Q: The target is an Imm33-like domain-containing protein from Clostridium, possibly just one domain of it, and the binder is a nanobody.

Target sequence: MWVQLEQGILLNKLNLDGEMISFQDKIICTKGVLELDNIYLERNKQHEKGDSGWYIGPVDESIANNELEAYYAYQLIKIRPSIIQTLALPSGYMAIFNKDKVVAILDDNDIDI

Starting nanobody: QVQLQESGGGLVQAGGSLRLSCAASGSLTDEDIPGWYRQAPGKQREFVAISIGEGALYAGSVKGRFTISRDNAKNTVYLQMNSLEPEDTAVYYCNVLQDDVSYWGQGTQVTVSA

Here is the predicted structure of the unmutated complex.
Amino acid sequence: MWVQLEQGILLNKLNLDGEMISFQDKIICTKGVLELDNIYLERNKQHEKGDSGWYIGPVDESIANNELEAYYAYQLIKIRPSIIQTLALPSGYMAIFNKDKVVAILDDNDIDI
Amino acid sequence: QVQLQESGGGLVQAGGSLRLSCAASGSLTDEDIPGWYRQAPGKQREFVAISIGEGALYAGSVKGRFTISRDNAKNTVYLQMNSLEPEDTAVYYCNVLQDDVSYWGQGTQVTVSA
Repeated sequence: MWVQLEQGILLNKLNLDGEMISFQDKIICTKGVLELDNIYLERNKQHEKGDSGWYIGPVDESIANNELEAYYAYQLIKIRPSIIQTLALPSGYMAIFNKDKVVAILDDNDIDI
Repeated sequence: QVQLQESGGGLVQAGGSLRLSCAASGSLTDEDIPGWYRQAPGKQREFVAISIGEGALYAGSVKGRFTISRDNAKNTVYLQMNSLEPEDTAVYYCNVLQDDVSYWGQGTQVTVSA
């Protein structure tokens, strides 16, 4: 319930229709990324059923290890709940975090909204 | 409270380079999040670059050509723009996010001629 409220608040603030994910949809992460303060989330325009389209990577690419892990969305609620508010953003969008705060949200055309 | 002033814009031929500066009236620290945005006539403001932590993110259209940097001792943020294209023509704005507040500069015009 609070997950849908947080997503709805952000979508309403941005005047967007959301693209819902299931708690059992997969999110792809660089290994170890959830421990970092500065991360970005990017939603691919094309994805298969059961794949949310979301990828989570480090802002500092020098620490990326090129290993990927898949998480169910329900697992991320426990690990890093602050990202949940952005997961209903449409395909093509990017969100940038500093710790638990959204620093920027970029649309398909790199428009900061 | 931070006031930002951009400089370094101007007219340049395609393929050329410019370095934009953004002077901040207050102290910049590593906790601050500076960025550059641009707006062409009749278009929405678009993201160019952001510096955060030990990293930086760039819009796809400028990645590899533009570099954001900062000098906290001088309270200045820079945007090095190389291999400029006419499509880079815009007013460029400096932004700094400090304590969850965004501060914006007045903008500096960059014009790239063919």

How does the starting design sit?

A: The structures and binding outcomes here are all computed predictions, not measurements. Numbering runs sequentially along each chain, not by an antibody scheme.

The nanobody lies across the target's strands and nearby loops. In CDR2, Ile52 rests against target Asn38, Val59 and Asn98, and Leu57 against target Tyr40, Val59 and Ile96. Ile33 in CDR1 and Leu97 in CDR3 meet target Val103, while Asp100 in CDR3 forms a salt bridge with target Lys101. From the framework, Tyr37, Gln44 and Phe47 engage the target loop running from Asp110 to Asp112, and Lys63 pairs with target Glu61.

Q: The first step makes Ile33Val in CDR1 and Ser102Lys in CDR3. What happens?

A: The pair is predicted to bind better. Ser102 has no steady partner, whereas the longer, positive Lys102 forms a salt bridge with target Asp112. The smaller Val33 gives up packing on target Asn98 and only grazes Val103, and binder Ala59 loosens from target Asp110. The new charge pair plausibly drives the gain, though the edits come together. Both enter the baseline, the best design so far, on which each new step builds.

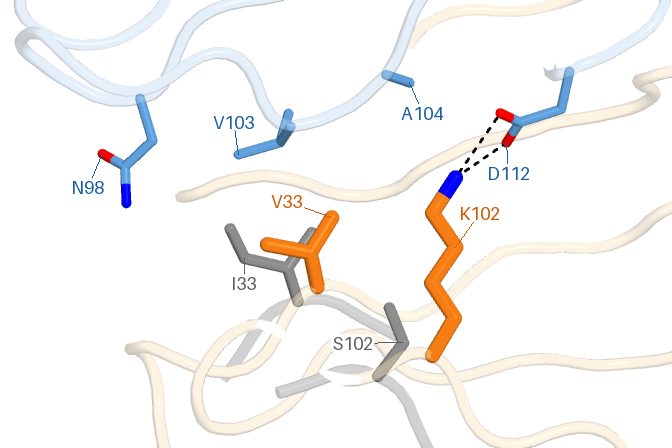
Ile33Val and Ser102Lys near target Asn98, Val103 and Asp112, with old side chains gray, new ones orange and target residues blue. These views use one predicted model apiece and draw its polar contacts as dashes; a bond that most other predictions lack is treated as absent in the text.

Q: What about Glu31Ser in CDR1 with Ile50Val in CDR2?

A: This comes out far behind in the prediction, so neither is kept. Glu31 has no steady contact, and Ser31 just brushes target Asn98. Ile50 lightly touches target Ile96 and Ala104, Val50 only Ile96. Binder Val33 and Ile52 gain packing on target Val103, while Phe47 loses its packing on target Asp110. These small changes hardly explain so large a drop.

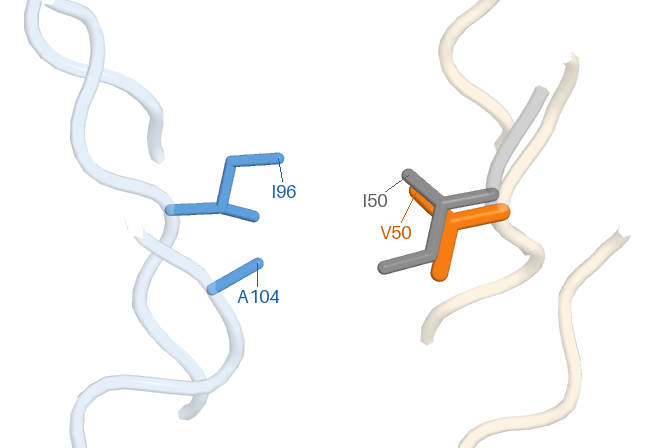
Ile50Val beside target Ile96 and Ala104.

Q: And Glu54Asp in CDR2 with Leu97Tyr in CDR3?

A: The prediction is about level, and the baseline stands. Tyr97 lies against target Val103 as leucine does, so this spot seems to accept a ring without rewarding it. Glu54 hardly reaches target Asp60, while Asp54 puts its negative charge close to it. Any repulsion may be small, or offset by binder Val33 settling onto target Val103.

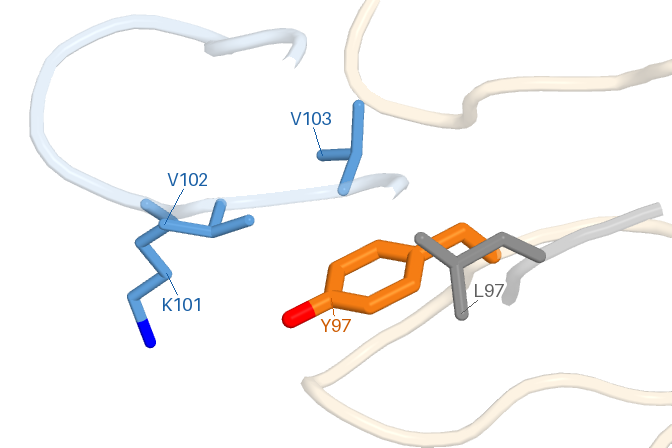
Leu97Tyr with target Lys101, Val102 and Val103.

Q: How do Ile52Phe and Leu57Gln, both in CDR2, fare?

A: The variant is expected to be a much weaker binder and is dropped. It has no reliable placement, so its new contacts are unknown. In the baseline, these two aliphatic residues flank target Val59, with Leu57 also covering target Tyr40 and Ile96. A rigid ring and a polar amide could each upset that fit.

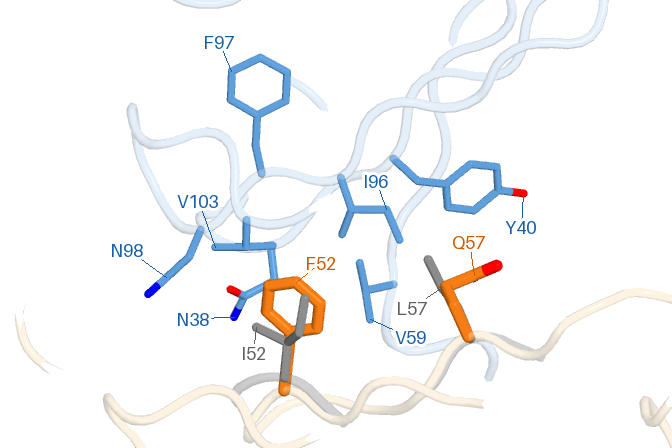
Ile52Phe and Leu57Gln among target Asn38, Tyr40, Val59, Ile96 and Asn98.

Q: Suppose the edits are Ala59Arg in CDR2 and Lys102Val in CDR3?

A: Predicted binding is much worse, and both are discarded. Where Ala59 only skims target Asp110, Arg59 makes a salt bridge with it. But valine at binder position 102 loses the bridge to target Asp112 and finds no steady partner. The two charge pairs are apparently not interchangeable, though arginine may carry a cost of its own.

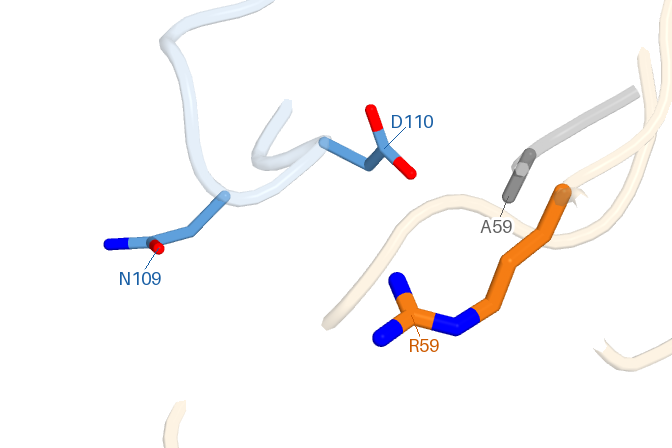
Ala59Arg next to target Asn109 and Asp110.

Q: What does Glu54Asp do alongside Lys102Asp?

A: This version falls far behind in the prediction, leaving the baseline unchanged. The model cannot position it with confidence. Asp54 is tolerated in the earlier pairing, so suspicion falls on Asp102, which puts a negative charge where lysine pairs with the negative target Asp112.

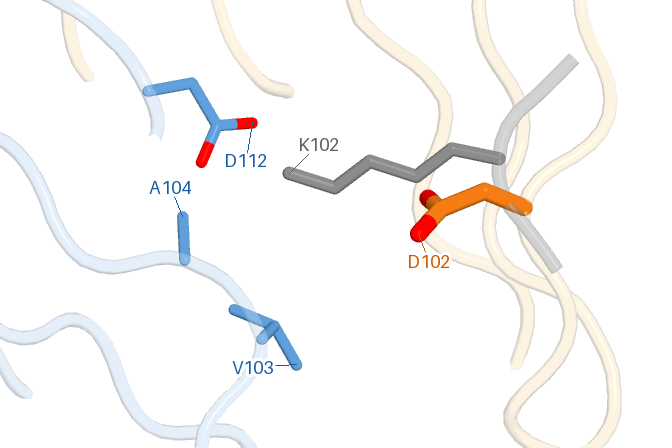
Lys102Asp near target Val103, Ala104 and Asp112.

Q: Next are Gly55Pro and Leu57Phe in CDR2. What is the result?

A: They are predicted to bind worse and are not kept, despite added contacts. Gly55 only grazes target Val59 and Asp60, while proline presses on both and on Asn38. Phe57 keeps leucine's partners and adds target Met94, and binder Val33 and Ile50 gain packing too. The contacts do not explain the loss, although proline's restricted backbone or the ring's bulk might strain the loop.

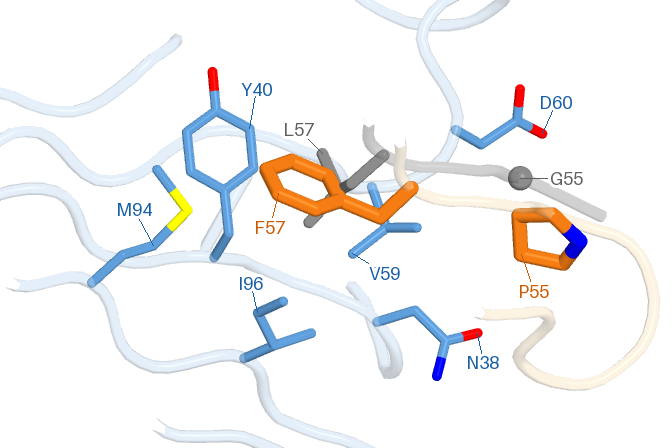
Gly55Pro and Leu57Phe against target Asn38, Tyr40, Val59, Asp60, Met94 and Ile96.

Q: What if Ile50Val is paired with Gln98Arg in CDR3?

A: That design comes out ahead in the prediction and becomes the baseline. Val50 lightly touches target Ile96 and Val103 instead of Ile96 and Ala104, and binder Val33 and Ile52 now pack against target Val103. Neither Gln98 nor Arg98 has a steady contact. The same packing appears in the losing combination with Glu31Ser, so it cannot be the whole explanation. Arginine may help through long-range attraction to this acidic target, but neither edit is isolated.

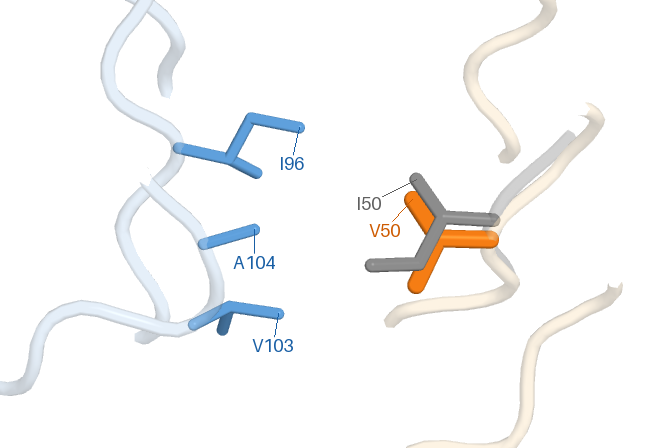
Ile50Val with target Ile96, Val103 and Ala104.

Q: From there, how do Ile52Tyr and Gly55Val in CDR2 do?

A: A much weaker binder is expected, so the baseline holds. No trustworthy arrangement emerges. Ile52 now sits among target Asn38, Val59, Asn98 and Val103, a site that tyrosine may crowd. Valine also adds a branched side chain where glycine leaves the loop free to bend beside target Val59 and Asp60.

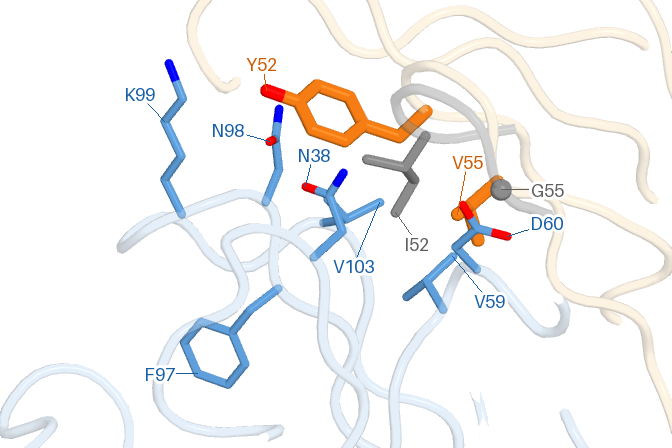
Ile52Tyr and Gly55Val, laid onto the earlier design's pose, near target Asn38, Val59, Asp60, Asn98 and Val103.

Q: And Leu57Ile in CDR2 with Asp100Gln in CDR3?

A: These land behind in the prediction and are set aside. Ile57 retains leucine's contacts with target Tyr40, Val59 and Ile96. Neutral Gln100 still lies against target Lys101 but cannot form the salt bridge, and binder Phe47 loses its packing on target Asp110. The missing charge pair is the most visible cost, though isoleucine's different branching may matter too.

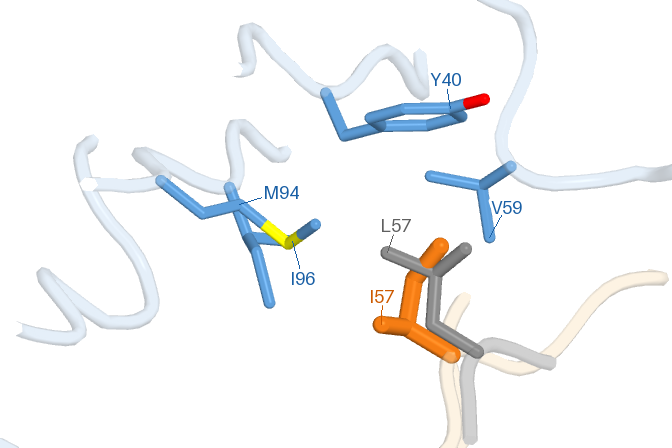
Leu57Ile facing target Tyr40, Val59, Met94 and Ile96.

Q: What comes of Gly53Gln and Gly55Tyr in CDR2?

A: The model predicts worse binding, and both glycines stay. Gln53 adds a faint contact with target Asn98 to glycine's with Asn38, and Tyr55 turns a light touch on target Val59 and Asp60 into packing. However, the nanobody shifts. Its Tyr37 leaves target Asp112 for Asp107, Asp108 and Asp110, and its Val33 comes off target Val103. Bulk in this loop seems to displace contacts elsewhere.

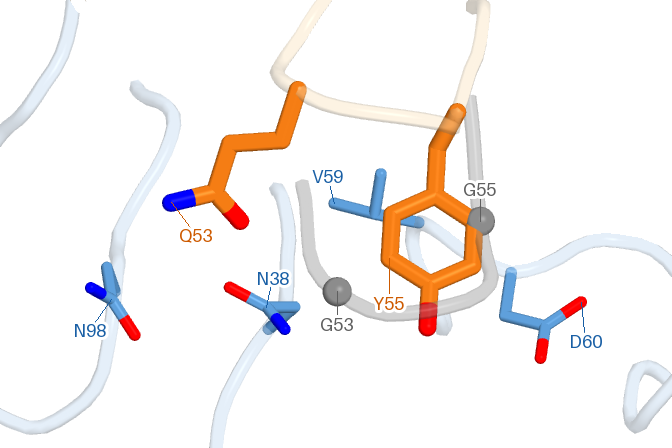
Gly53Gln and Gly55Tyr by target Asn38, Val59, Asp60 and Asn98.

Q: How about Ile52Val with Glu54Lys, also in CDR2?

A: This pair is expected to be a weaker binder and is not carried forward. One carbon shorter, Val52 keeps target Asn38 and Asn98 but loses the hydrophobic Val59 and Val103. Lys54 could in principle pair with target Asp60, yet it only brushes that residue and Asn38. Binder Lys102 also loses a hydrogen bond to the backbone of target Val103. Isoleucine's extra reach appears useful.

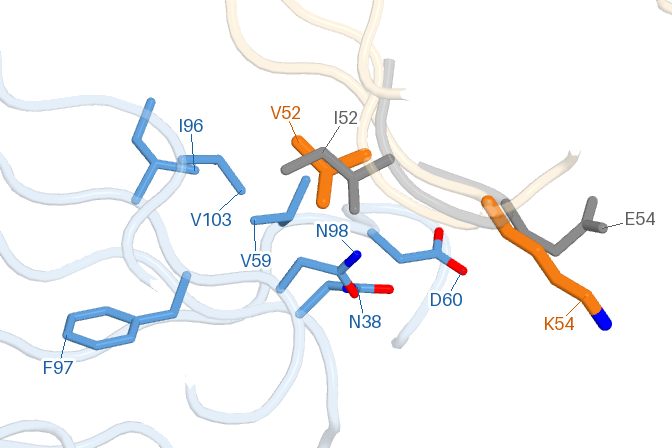
Ile52Val and Glu54Lys amid target Asn38, Val59, Asp60, Asn98 and Val103.

Q: Where do Gly53Ser in CDR2 and Asp100Glu in CDR3 lead?

A: They end up far behind in the prediction, and neither stays. Ser53 grazes target Asn38 much as glycine does. In a shifted pose, the longer Glu100 leaves target Lys101 to pair with Lys13 and rest on Ile113. Binder Glu54 gains target Asn38, but Ile52 loses target Asn98, Leu57 loses target Val59, and Lys102 loses its backbone hydrogen bond. Keeping the charge evidently does not guarantee keeping the geometry, whichever edit causes the shift.

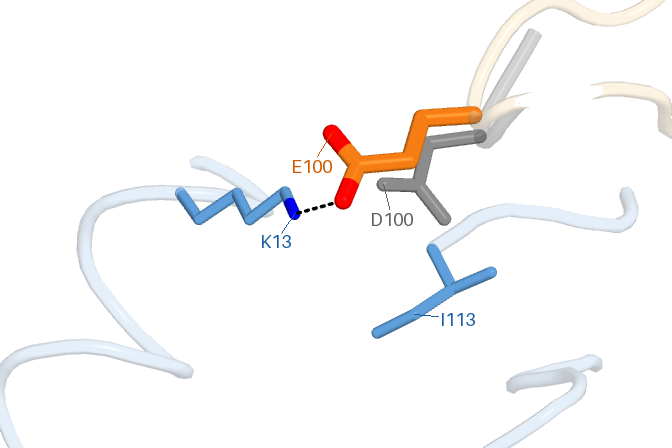
Asp100Glu with target Lys13 and Ile113, the old binder laid onto the new pose.

Q: What is the outcome for Leu57Tyr with Asp100Ser?

A: The design is predicted to bind much worse and is rejected. Its position on the target is uncertain. Serine has no charge to offer target Lys101, and tyrosine brings bulk and a hydroxyl to leucine's largely hydrophobic patch, so two contact points may suffer at once.

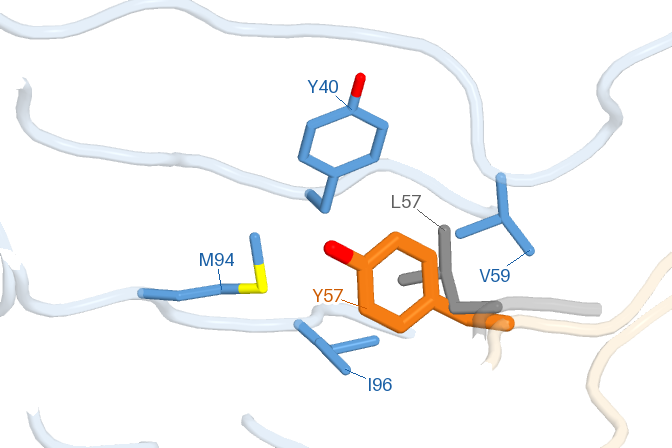
Leu57Tyr beside target Tyr40, Val59, Met94 and Ile96.

Q: And Ile52Tyr combined with Leu97Ile in CDR3?

A: The combination trails the baseline in the prediction and is dropped. Tyr52 keeps target Asn38, Asn98 and Val103 but trades Val59 for Ile96, as the whole nanobody moves. Ile97 sits on target Ile111 and Asp112 instead of Val103, and binder Val33 also leaves Val103. The framework slides toward target residues 108 to 110, costing Tyr37 its hydrogen bond to Asp112. Tyrosine can thus be accommodated, but here in a less favorable arrangement.

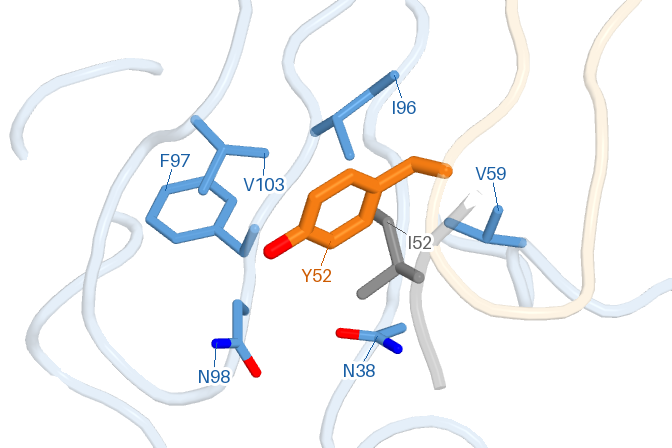
Ile52Tyr among target Asn38, Val59, Ile96, Asn98 and Val103.

Q: What do Gly53Asn and Leu57Ala do in CDR2?

A: Expected binding is far weaker, so the baseline remains. The prediction settles on no dependable pose. Alanine is probably too short to span target Tyr40, Val59 and Ile96 as leucine does, and asparagine adds a side chain where glycine passes close to target Asn38.

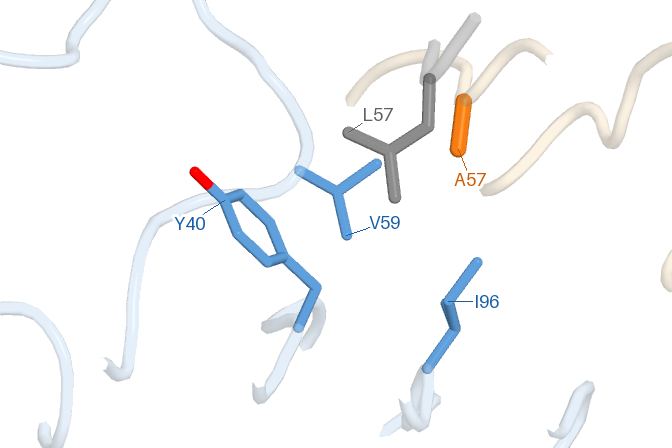
Leu57Ala opposite target Tyr40, Val59 and Ile96.

Q: How does CDR3 take Leu97Ile with Asp100Arg?

A: The variant comes out far behind in the prediction and is not adopted. It cannot be placed reliably. Arginine would replace attraction to target Lys101 with repulsion, a plausible cause, while isoleucine changes the shape that meets target Val103.

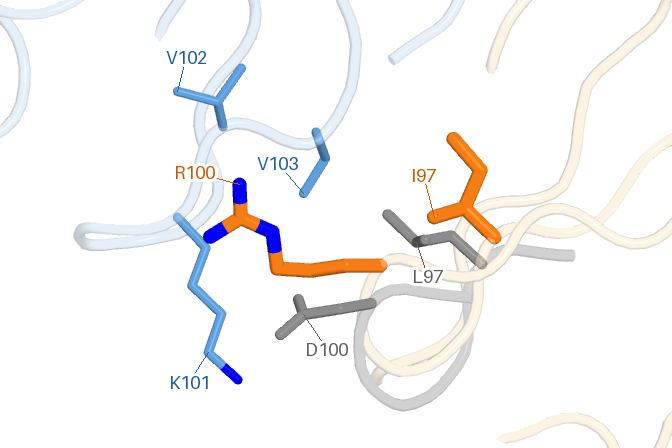
Leu97Ile and Asp100Arg near target Lys101, Val102 and Val103.

Q: What about Val33Gly in CDR1 with Ile52Lys in CDR2?

A: They are predicted to bind far worse, and the baseline is retained. No convincing complex forms in the model. Both original residues pack against target Val103. Glycine removes one side chain, and lysine brings a charge beside target Val59 and Val103, which probably undermines this hydrophobic cluster.

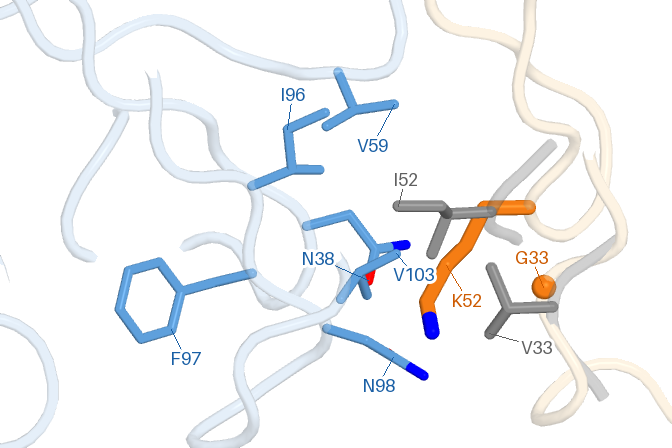
Val33Gly and Ile52Lys, laid onto the earlier design's pose, near target Asn38, Val59, Asn98 and Val103.

Q: And Gly55Asn with Leu57Thr in CDR2?

A: This is expected to be a much weaker binder, so neither edit is taken up. Where it would sit is unresolved. Threonine is shorter and more polar than leucine, likely a poor match for target Tyr40, Val59 and Ile96. Asparagine may also disturb the loop beside target Asp60.

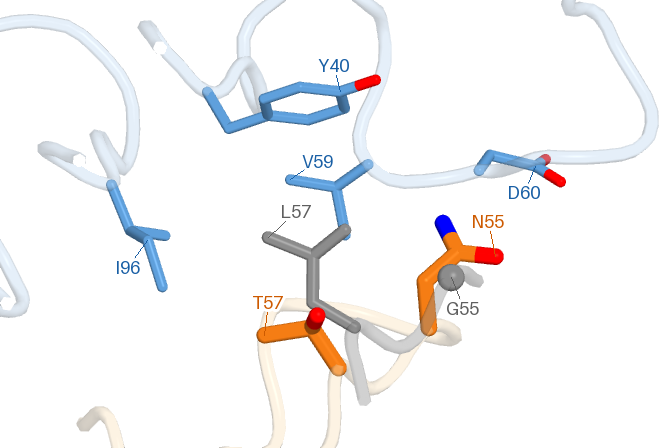
Gly55Asn and Leu57Thr by target Tyr40, Val59, Asp60 and Ile96.

Q: Which design is best overall?

A: It is the baseline carrying Ile33Val, Ile50Val, Gln98Arg and Ser102Lys. It is predicted to bind far better than the start, with moderate confidence in the modelled interface.

Final nanobody: QVQLQESGGGLVQAGGSLRLSCAASGSLTDEDVPGWYRQAPGKQREFVAVSIGEGALYAGSVKGRFTISRDNAKNTVYLQMNSLEPEDTAVYYCNVLRDDVKYWGQGTQVTVSA

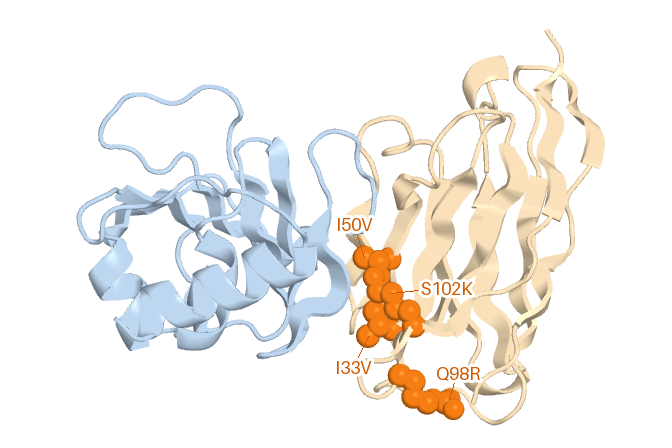
The whole final complex, with the target pale blue, the binder pale orange and side chains that differ from the start as orange spheres.

Q: What does this target want from a binder?

A: Edits always come in pairs, so individual preferences are inferences. The predictions favor medium-sized aliphatic side chains at the center: Ile52 between target Asn38, Val59, Asn98 and Val103, and Leu57 over target Tyr40, Val59 and Ile96. Every variant replacing either falls behind. Binder Val33 and Leu97 complete the packing around target Val103, with tyrosine apparently tolerated at 97.

They also favor matched charges in CDR3: a short, negative Asp100 for target Lys101, and a positive Lys102 that reaches target Asp112 and the Val103 backbone. The framework supports these, with Tyr37 on target Asp112, Gln44 on Ile111, Phe47 on Leu106 and Asp110, and Lys63 on Glu61. Binder Val50 and Arg98 are favored together, for reasons the contacts leave unclear.

The predictions argue against removing or reversing the charges at binder positions 100 and 102, putting rings, polar groups or shorter side chains at 52 and 57, and replacing Gly53 or Gly55. They give little reason to chase extra contacts that pull the nanobody off this arrangement.